Designing a minibinder against small nuclear ribonucleoprotein E

An exposed beta strand poses a particular chemical problem. Its backbone offers hydrogen bonds to almost any strand that lines up beside it, so recognition must also come from the side chains around it. Small nuclear ribonucleoprotein E from Microsporidia presents such a strand, with a helix on one side and a mixture of aromatic and charged residues on the other. Nothing here has been assayed: all structures and effects on binding are computed predictions.

The target sequence is: MGGELRSVLPLEKIYDFLSRSIDVEIWEKDMGAKHKGRIVGFDEYMNVVVDGETGRYLLKGDCICAIFGKGTC

The starting design, an 85-residue minibinder, is: PSEEPIKLYAVAVSKDGNVVMILNLEGGTLSEIKEKIEELAERYPEQAEHLEFILELLEEMAKSGSPPAKGSSKGITVDIFIEPP

This is the structural model for those sequences.
């Protein structure tokens, strides 16, 4: 981990959300639904499994517009 | 810009605040992607600082014709990735 100027890939940050159980808000494209919860699974295509208030469900990567994480340490 | 869609991924990270935003945007041109980012900034003013920085980097890319940009300003680090068609 010399130098902190290395690029951060989207999948690496998604993995960080998963491993730290960060609360996230995920927005679907075309002003679609917003999803709040935690990421409990993902793949290389950015398909994401969200553990929300009503249960776990899959969000297709092509439908995701943005993922916001609020990490606290 | 061609007729093929451009996929843009952006990762914005606040170095000290642990605020992280991942964008996954698709458009036929960079102008369409910029419009989508502007709409997001209008709807979510809490995230506007990050979205505006991403817009600045995209504008620099368009002017210079250079590949994806990395930038850091005001404790915010942004990495932008564009998949070729």
């Amino acid at each position: 981990m010399g130098g902190e100027l290395r690029s951060v890939l989207p999948l690496e940050k998604i993995y960080d959300f998963l491993s730290r159980s960060i609360d996230v808000e995920i927005w679907e494209k075309d002003m679609g639904a917003k999803h709040k919860g935690r990421i409990v699974g993902f793949d290389e295509y950015m398909n994401v499994v969200v553990d929300g208030e009503t249960g776990r469900y899959l969000l297709k990567g092509d439908c995701i517009c943005a993922i916001f994480g609020k990490g606290t340490c | 810009p061609s007729e093929e869609p451009i996929k843009l991924y952006a990762v914005a990270v606040s170095k000290d605040g642990n605020v992280v935003m991942i964008l996954n945007l698709e458009g036929g041109t960079l102008s369409e992607i910029k419009e989508k980012i502007e709409e997001l900034a209008e709807r979510y003013p809490e995230q506007a600082e990050h979205l505006e920085f991403i817009l600045e980097l995209l504008e620099e890319m368009a002017k210079s014709g250079s590949p994806p940009a990395k930038g850091s300003s005001k404790g915010i680090t942004v990495d932008i990735f564009i998949e070729p068609p």

The binder's second strand pairs with the target backbone through V20, I22 and N24, which hydrogen-bond to target G69, I67 and C65 respectively. Its first and fourth strands meet the region around target P10, while its first helix and the following loop cover target W27 and F68. Every substitution is in the binder, and each mutant is made from and compared with the running best, initially the starting design.

The first mutant combines V to I at position 11, I to R at position 22 and L to V at position 40, and is predicted to be detrimental to binding. In the parent, V11 lies against target V8, P10 and K13, I22 against target P10, K13, F17 and I67, and L40 against target W27 and C65. The mutant has no reliable placement. A charge in the largely nonpolar site around position 22 is a plausible cause, though the substitutions cannot be separated.

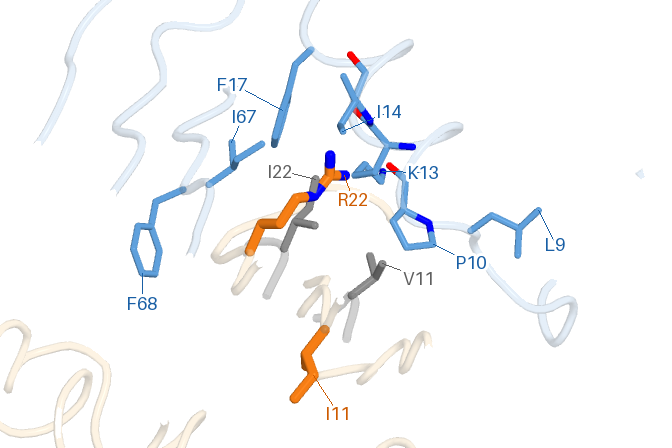
I to R at 22 and V to I at 11, laid onto the earlier pose near target P10, K13, F17 and I67, with old side chains gray, new ones orange and target residues blue. Only one of the repeated predictions is pictured each time, with dashes for its possible hydrogen bonds; a bond that most other predictions lack is treated as absent in the text.

With I to T at position 22 alone, the binder is predicted to bind less avidly. Threonine keeps the beta branch but is smaller and carries a hydroxyl, and no dependable complex emerges. The patch around target F17 and I67 seems to need isoleucine's hydrocarbon bulk.

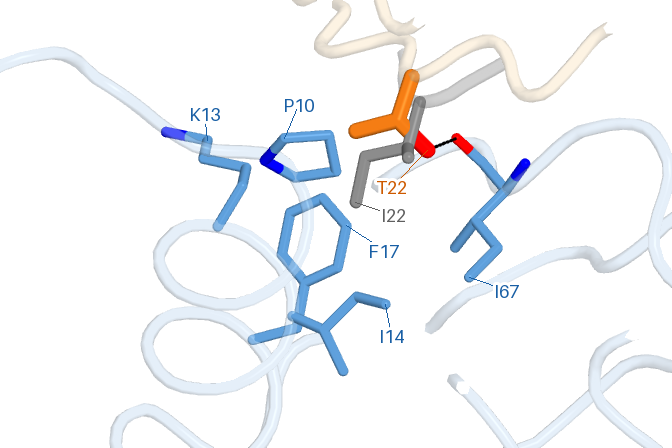
I to T at 22, beside target P10, K13, I14, F17 and I67.

The binder is next altered by K to E at position 15, N to D at position 18 and L to M at position 40. Its predicted grip stays about as it was. Position 15 remains off the interface, D18 trades a backbone hydrogen bond with target G71 for a salt bridge to target R20, and M40 adds target M31 to leucine's contacts. Packing on target V8, I67 and A66 is lost elsewhere, perhaps cancelling the gains. The starting design remains the running best.

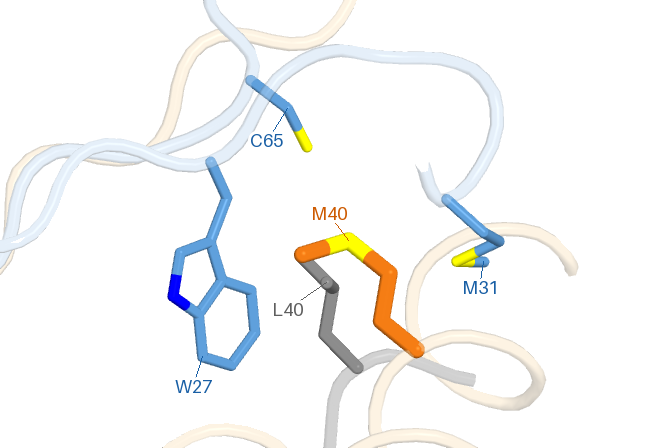
L to M at 40, with target W27, M31 and C65.

Once E to W at position 26, L to Y at position 40 and D to I at position 79 are introduced, the design becomes a weaker binder in the model. Its position on the target is unresolved. The substitutions remove the acid that pairs with target K29, put a larger ring beside target W27 and replace an aspartate that hydrogen-bonds to the backbone of target V8. Any could contribute.

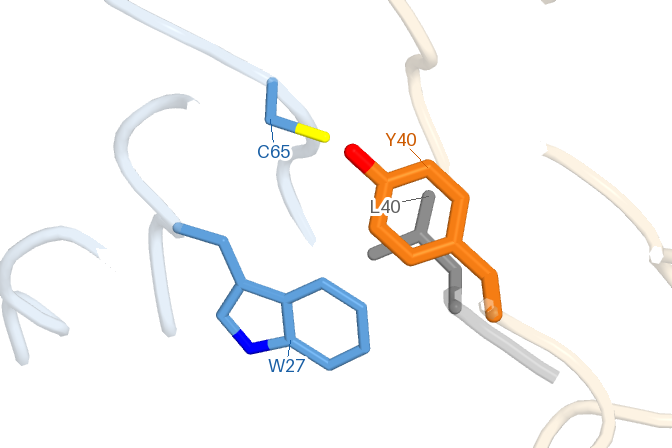
L to Y at 40, with target W27 and C65.

On its own, D to M at position 79 hinders predicted binding. Aspartate touches target S7 as well as bonding to target V8, whereas the methionine mutant has no trustworthy pose. This edge of the site may prefer a polar side chain.

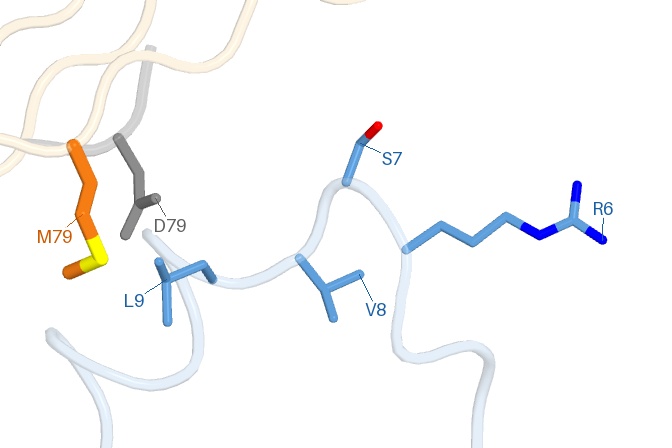
D to M at 79, near target R6, S7, V8 and L9.

Applied to this binder, V to T at position 20 is predicted to be beneficial. Threonine, like valine, rests on target K13 and F17 and keeps the backbone bond to target G69, so the contacts do not explain the gain. A hydroxyl on a similarly shaped side chain may suit a partly exposed spot beside a lysine. This becomes the running best.

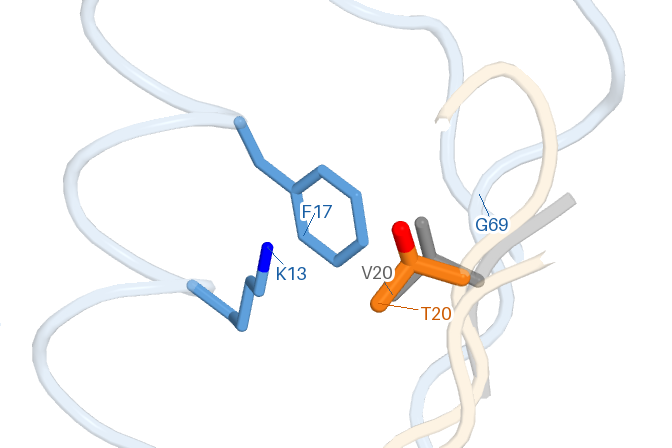
V to T at 20, with target K13, F17 and G69.

With I to P at position 82, the binder is expected to bind less avidly. I82 has no persistent contact with the target, yet the mutant cannot be placed with confidence. Proline lacks an amide hydrogen and may distort the fourth strand, where neighbouring F81 meets target L9 and P10.

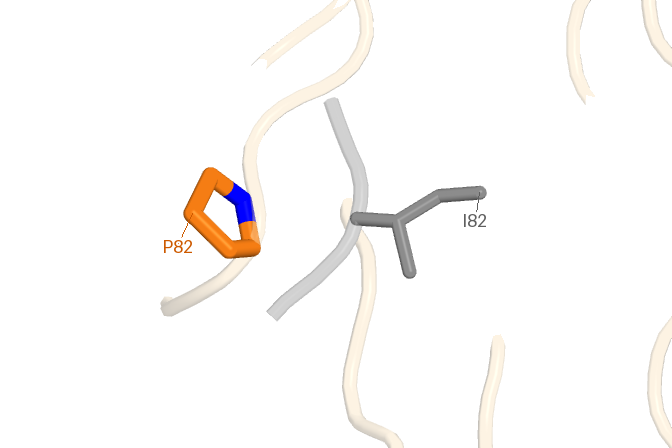
I to P at 82, with no target residue near enough to draw.

The binder is then altered by V to Q at position 11, I to V at position 22, L to R at position 25 and F to M at position 81. Its predicted grip is greatly loosened. V11, I22 and F81 all pack around target P10, and L25 touches target C65. Making these side chains smaller or more polar probably erodes the hydrophobic interface, but without a credible pose the blame cannot be apportioned.

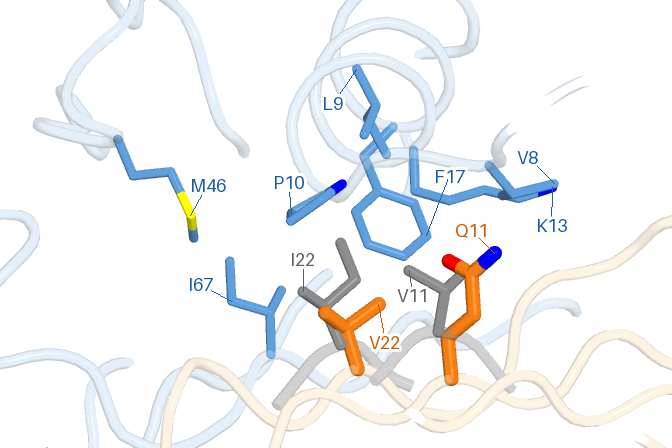
I to V at 22 and V to Q at 11, near target P10, K13, F17 and I67.

Once Y to F at position 9, I to V at position 22, L to I at position 25 and E to Q at position 26 are introduced, modelled binding becomes weaker. The docking is again uncertain. Although conservative, the set shortens the side chain facing target F17 and neutralises the partner of target K29, which may outweigh any relief of repulsion from target D62.

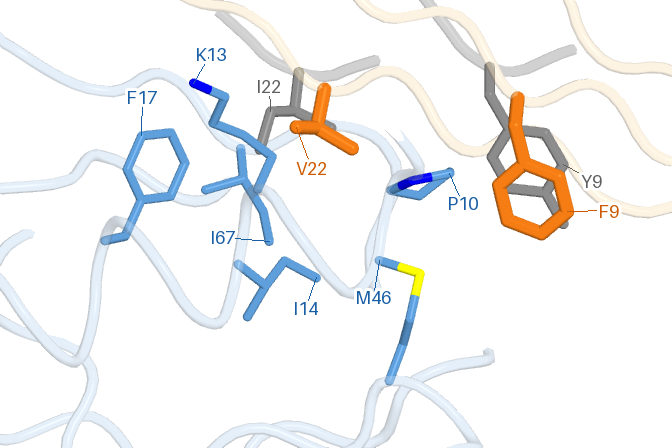
I to V at 22 and Y to F at 9, near target P10, F17, M46 and I67.

Together, Y to E at position 9 and N to R at position 18 severely hinder predicted binding. Y9 lies on nonpolar target P10 and M46, poor company for a carboxylate. N18 only grazes target G71 and T72, but arginine there could be repelled by target R20. Both explanations are tentative, since no convincing complex is found.

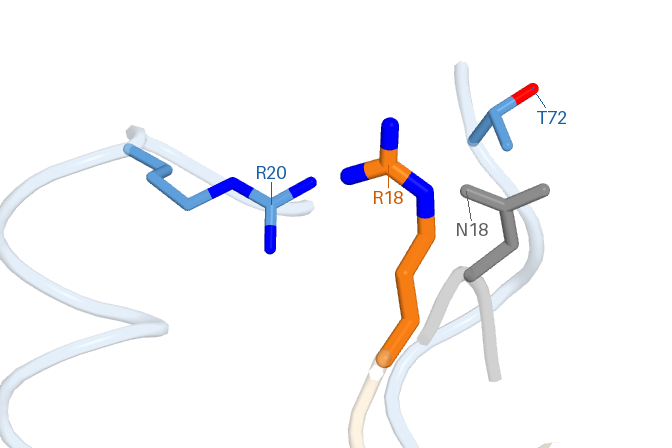
N to R at 18, laid onto the earlier pose near target R20 and T72.

Y to R at position 44 with Q to F at position 47 is predicted to be beneficial. R44 keeps tyrosine's contact with target W27, reaches target F68 and forms a salt bridge with target E25. F47 replaces glutamine against target F68. Arginine suits aromatic rings bordered by an acid, and phenylalanine offers ring-to-ring packing, so either may help. Both enter the running best.

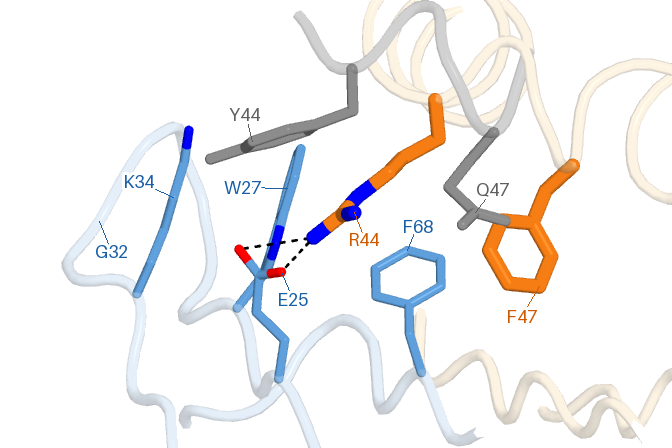
Y to R at 44 and Q to F at 47, with target E25, W27, K34 and F68.

With L to V at position 23, the binder is predicted to bind far less avidly. Leucine only brushes target C65 and A66, which hardly explains why the mutant has no settled pose. It may instead support the binder's own fold, holding the pairing strand in place.

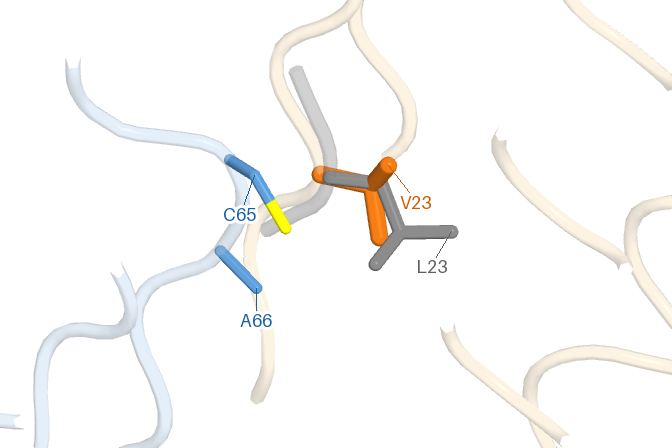
L to V at 23, with target C65 and A66.

The binder is now altered by N to D at position 18, V to E at position 19, E to D at position 46 and D to E at position 79. Its predicted grip is greatly tightened. D18 retains the backbone bond to target G71, and E19, like valine, only skims target G69 and K70. D46 keeps the salt bridge to target K70 and now packs against it, as does F47, although R44 also comes near that positive charge. E79 reaches target L9, where aspartate had by now no lasting contact. Added negative charge near target R20 and K70 may help, but no substitution is isolated. All four are carried forward.

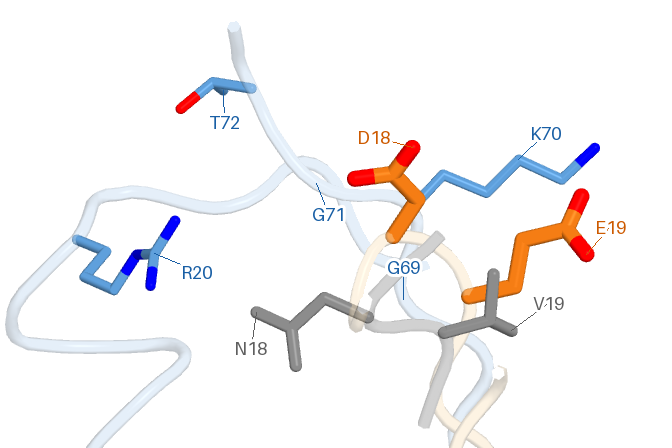
N to D at 18 and V to E at 19, near target R20, G69, K70 and G71.

Once P to S at position 1, Y to V at position 9 and P to L at position 67 are introduced, the design becomes a tighter binder by prediction. V9 packs on target P10, which tyrosine was by this stage scarcely touching. Positions 1 and 67 make no sustained target contact before or after, though they could act through the fold. This is the new running best.

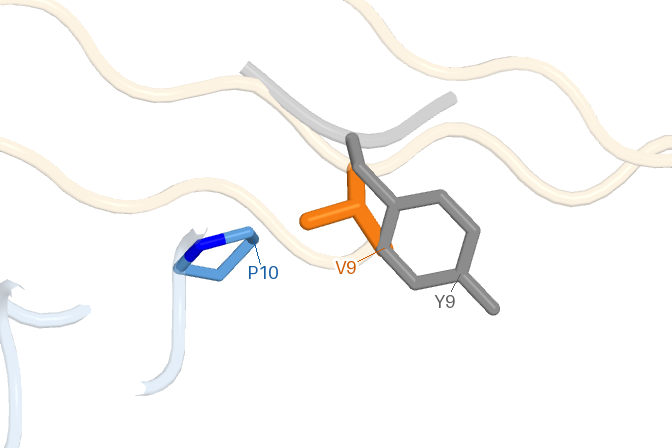
Y to V at 9, with target P10.

The combination of V to P at position 9, L to Y at position 23 and E to H at position 26 strongly hinders predicted binding. It puts proline into the strand facing target P10, enlarges a position already sensitive to change and removes the acid opposite target K29. No reliable arrangement remains to tell these effects apart.

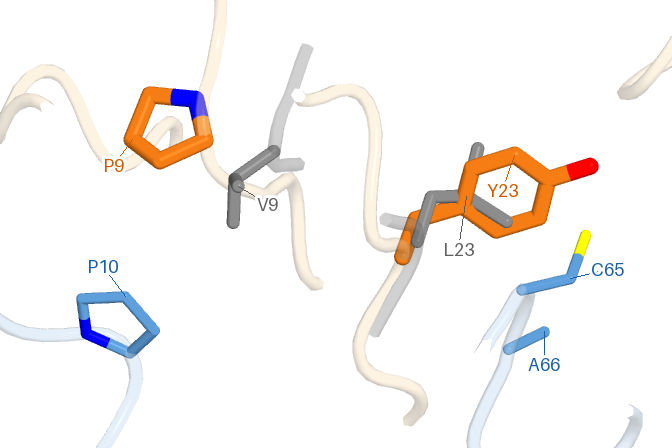
L to Y at 23 and V to P at 9, near target P10, C65 and A66.

D to S at position 18 with I to H at position 22 is predicted to be highly detrimental. The backbone bonds to target G71 and I67 survive, and E19 gains packing on target K70. However, H22 packs on target P10 and M46, abandoning isoleucine's side-chain contacts with target K13, I14, F17 and I67. Strand pairing alone appears insufficient, although losing the charge at 18 may also matter.

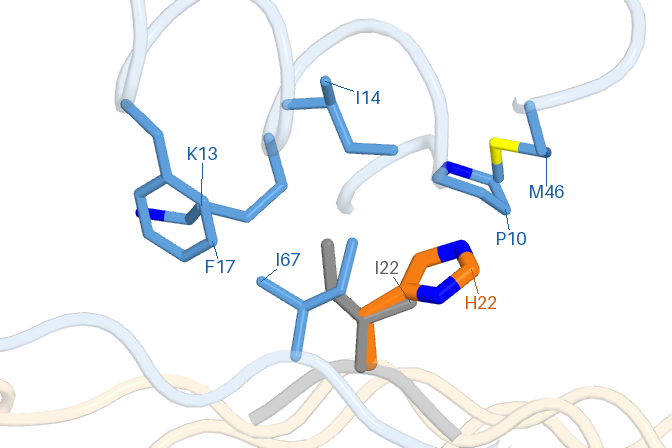
I to H at 22, among target P10, I14, F17, M46 and I67.

With V to E at position 13 and I to F at position 22, the binder is expected to bind much less avidly. E13 turns a packing contact with target K13 into a salt bridge. F22 still touches target I67 but leaves target K13, I14 and F17 for target P10 and M46. Meanwhile V11 loses target P10, and N24 loses target M46 and its bond to target G61. The ring probably crowds its neighbours, so hydrophobicity without the matching shape seems not to suffice.

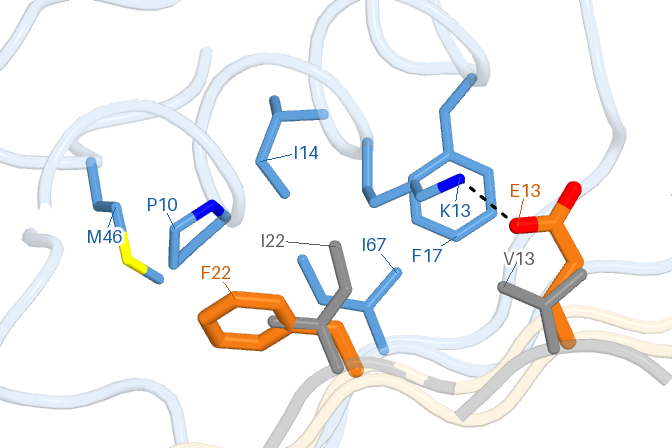
I to F at 22 and V to E at 13, among target P10, K13, F17, M46 and I67.

The best design overall carries S1, V9, D18, E19, T20, R44, D46, F47, L67 and E79. It is predicted to bind far better than the start, with a confidently modelled interface.

Its sequence is: SSEEPIKLVAVAVSKDGDETMILNLEGGTLSEIKEKIEELAERRPDFAEHLEFILELLEEMAKSGSLPAKGSSKGITVEIFIEPP

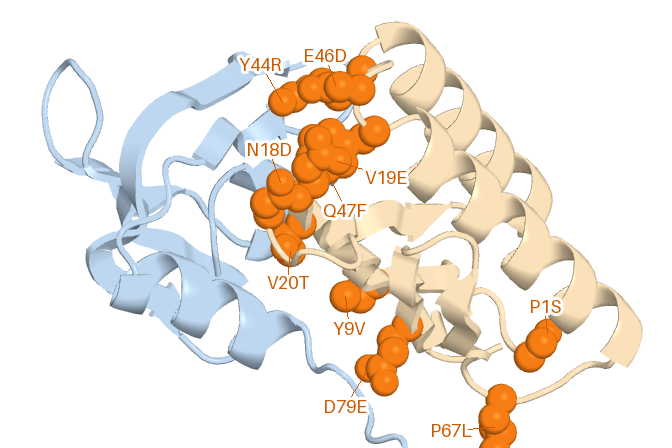
The whole final complex, with the target pale blue, the binder pale orange and side chains that differ from the start as orange spheres.

The predictions favor a binder strand paired with target C65 through G71, with isoleucine at 22 against target I14, F17 and I67, threonine at 20 beside target K13, and N24 bonding to the backbone of target G61 and I64. Around target P10 they favor nonpolar packing from V9, V11 and F81. On the other flank they favor arginine at 44 by target E25 and W27, phenylalanine at 47 on target F68, and acids at 26 and 46 facing target K29 and K70. Acids at 18, 19 and 79 also fit, although much of this evidence comes from grouped substitutions. The predictions argue against smaller, polar or aromatic replacements at 22, replacing L23, hydrophobic side chains at 79, and proline within the binder's strands, even where it would not touch the target.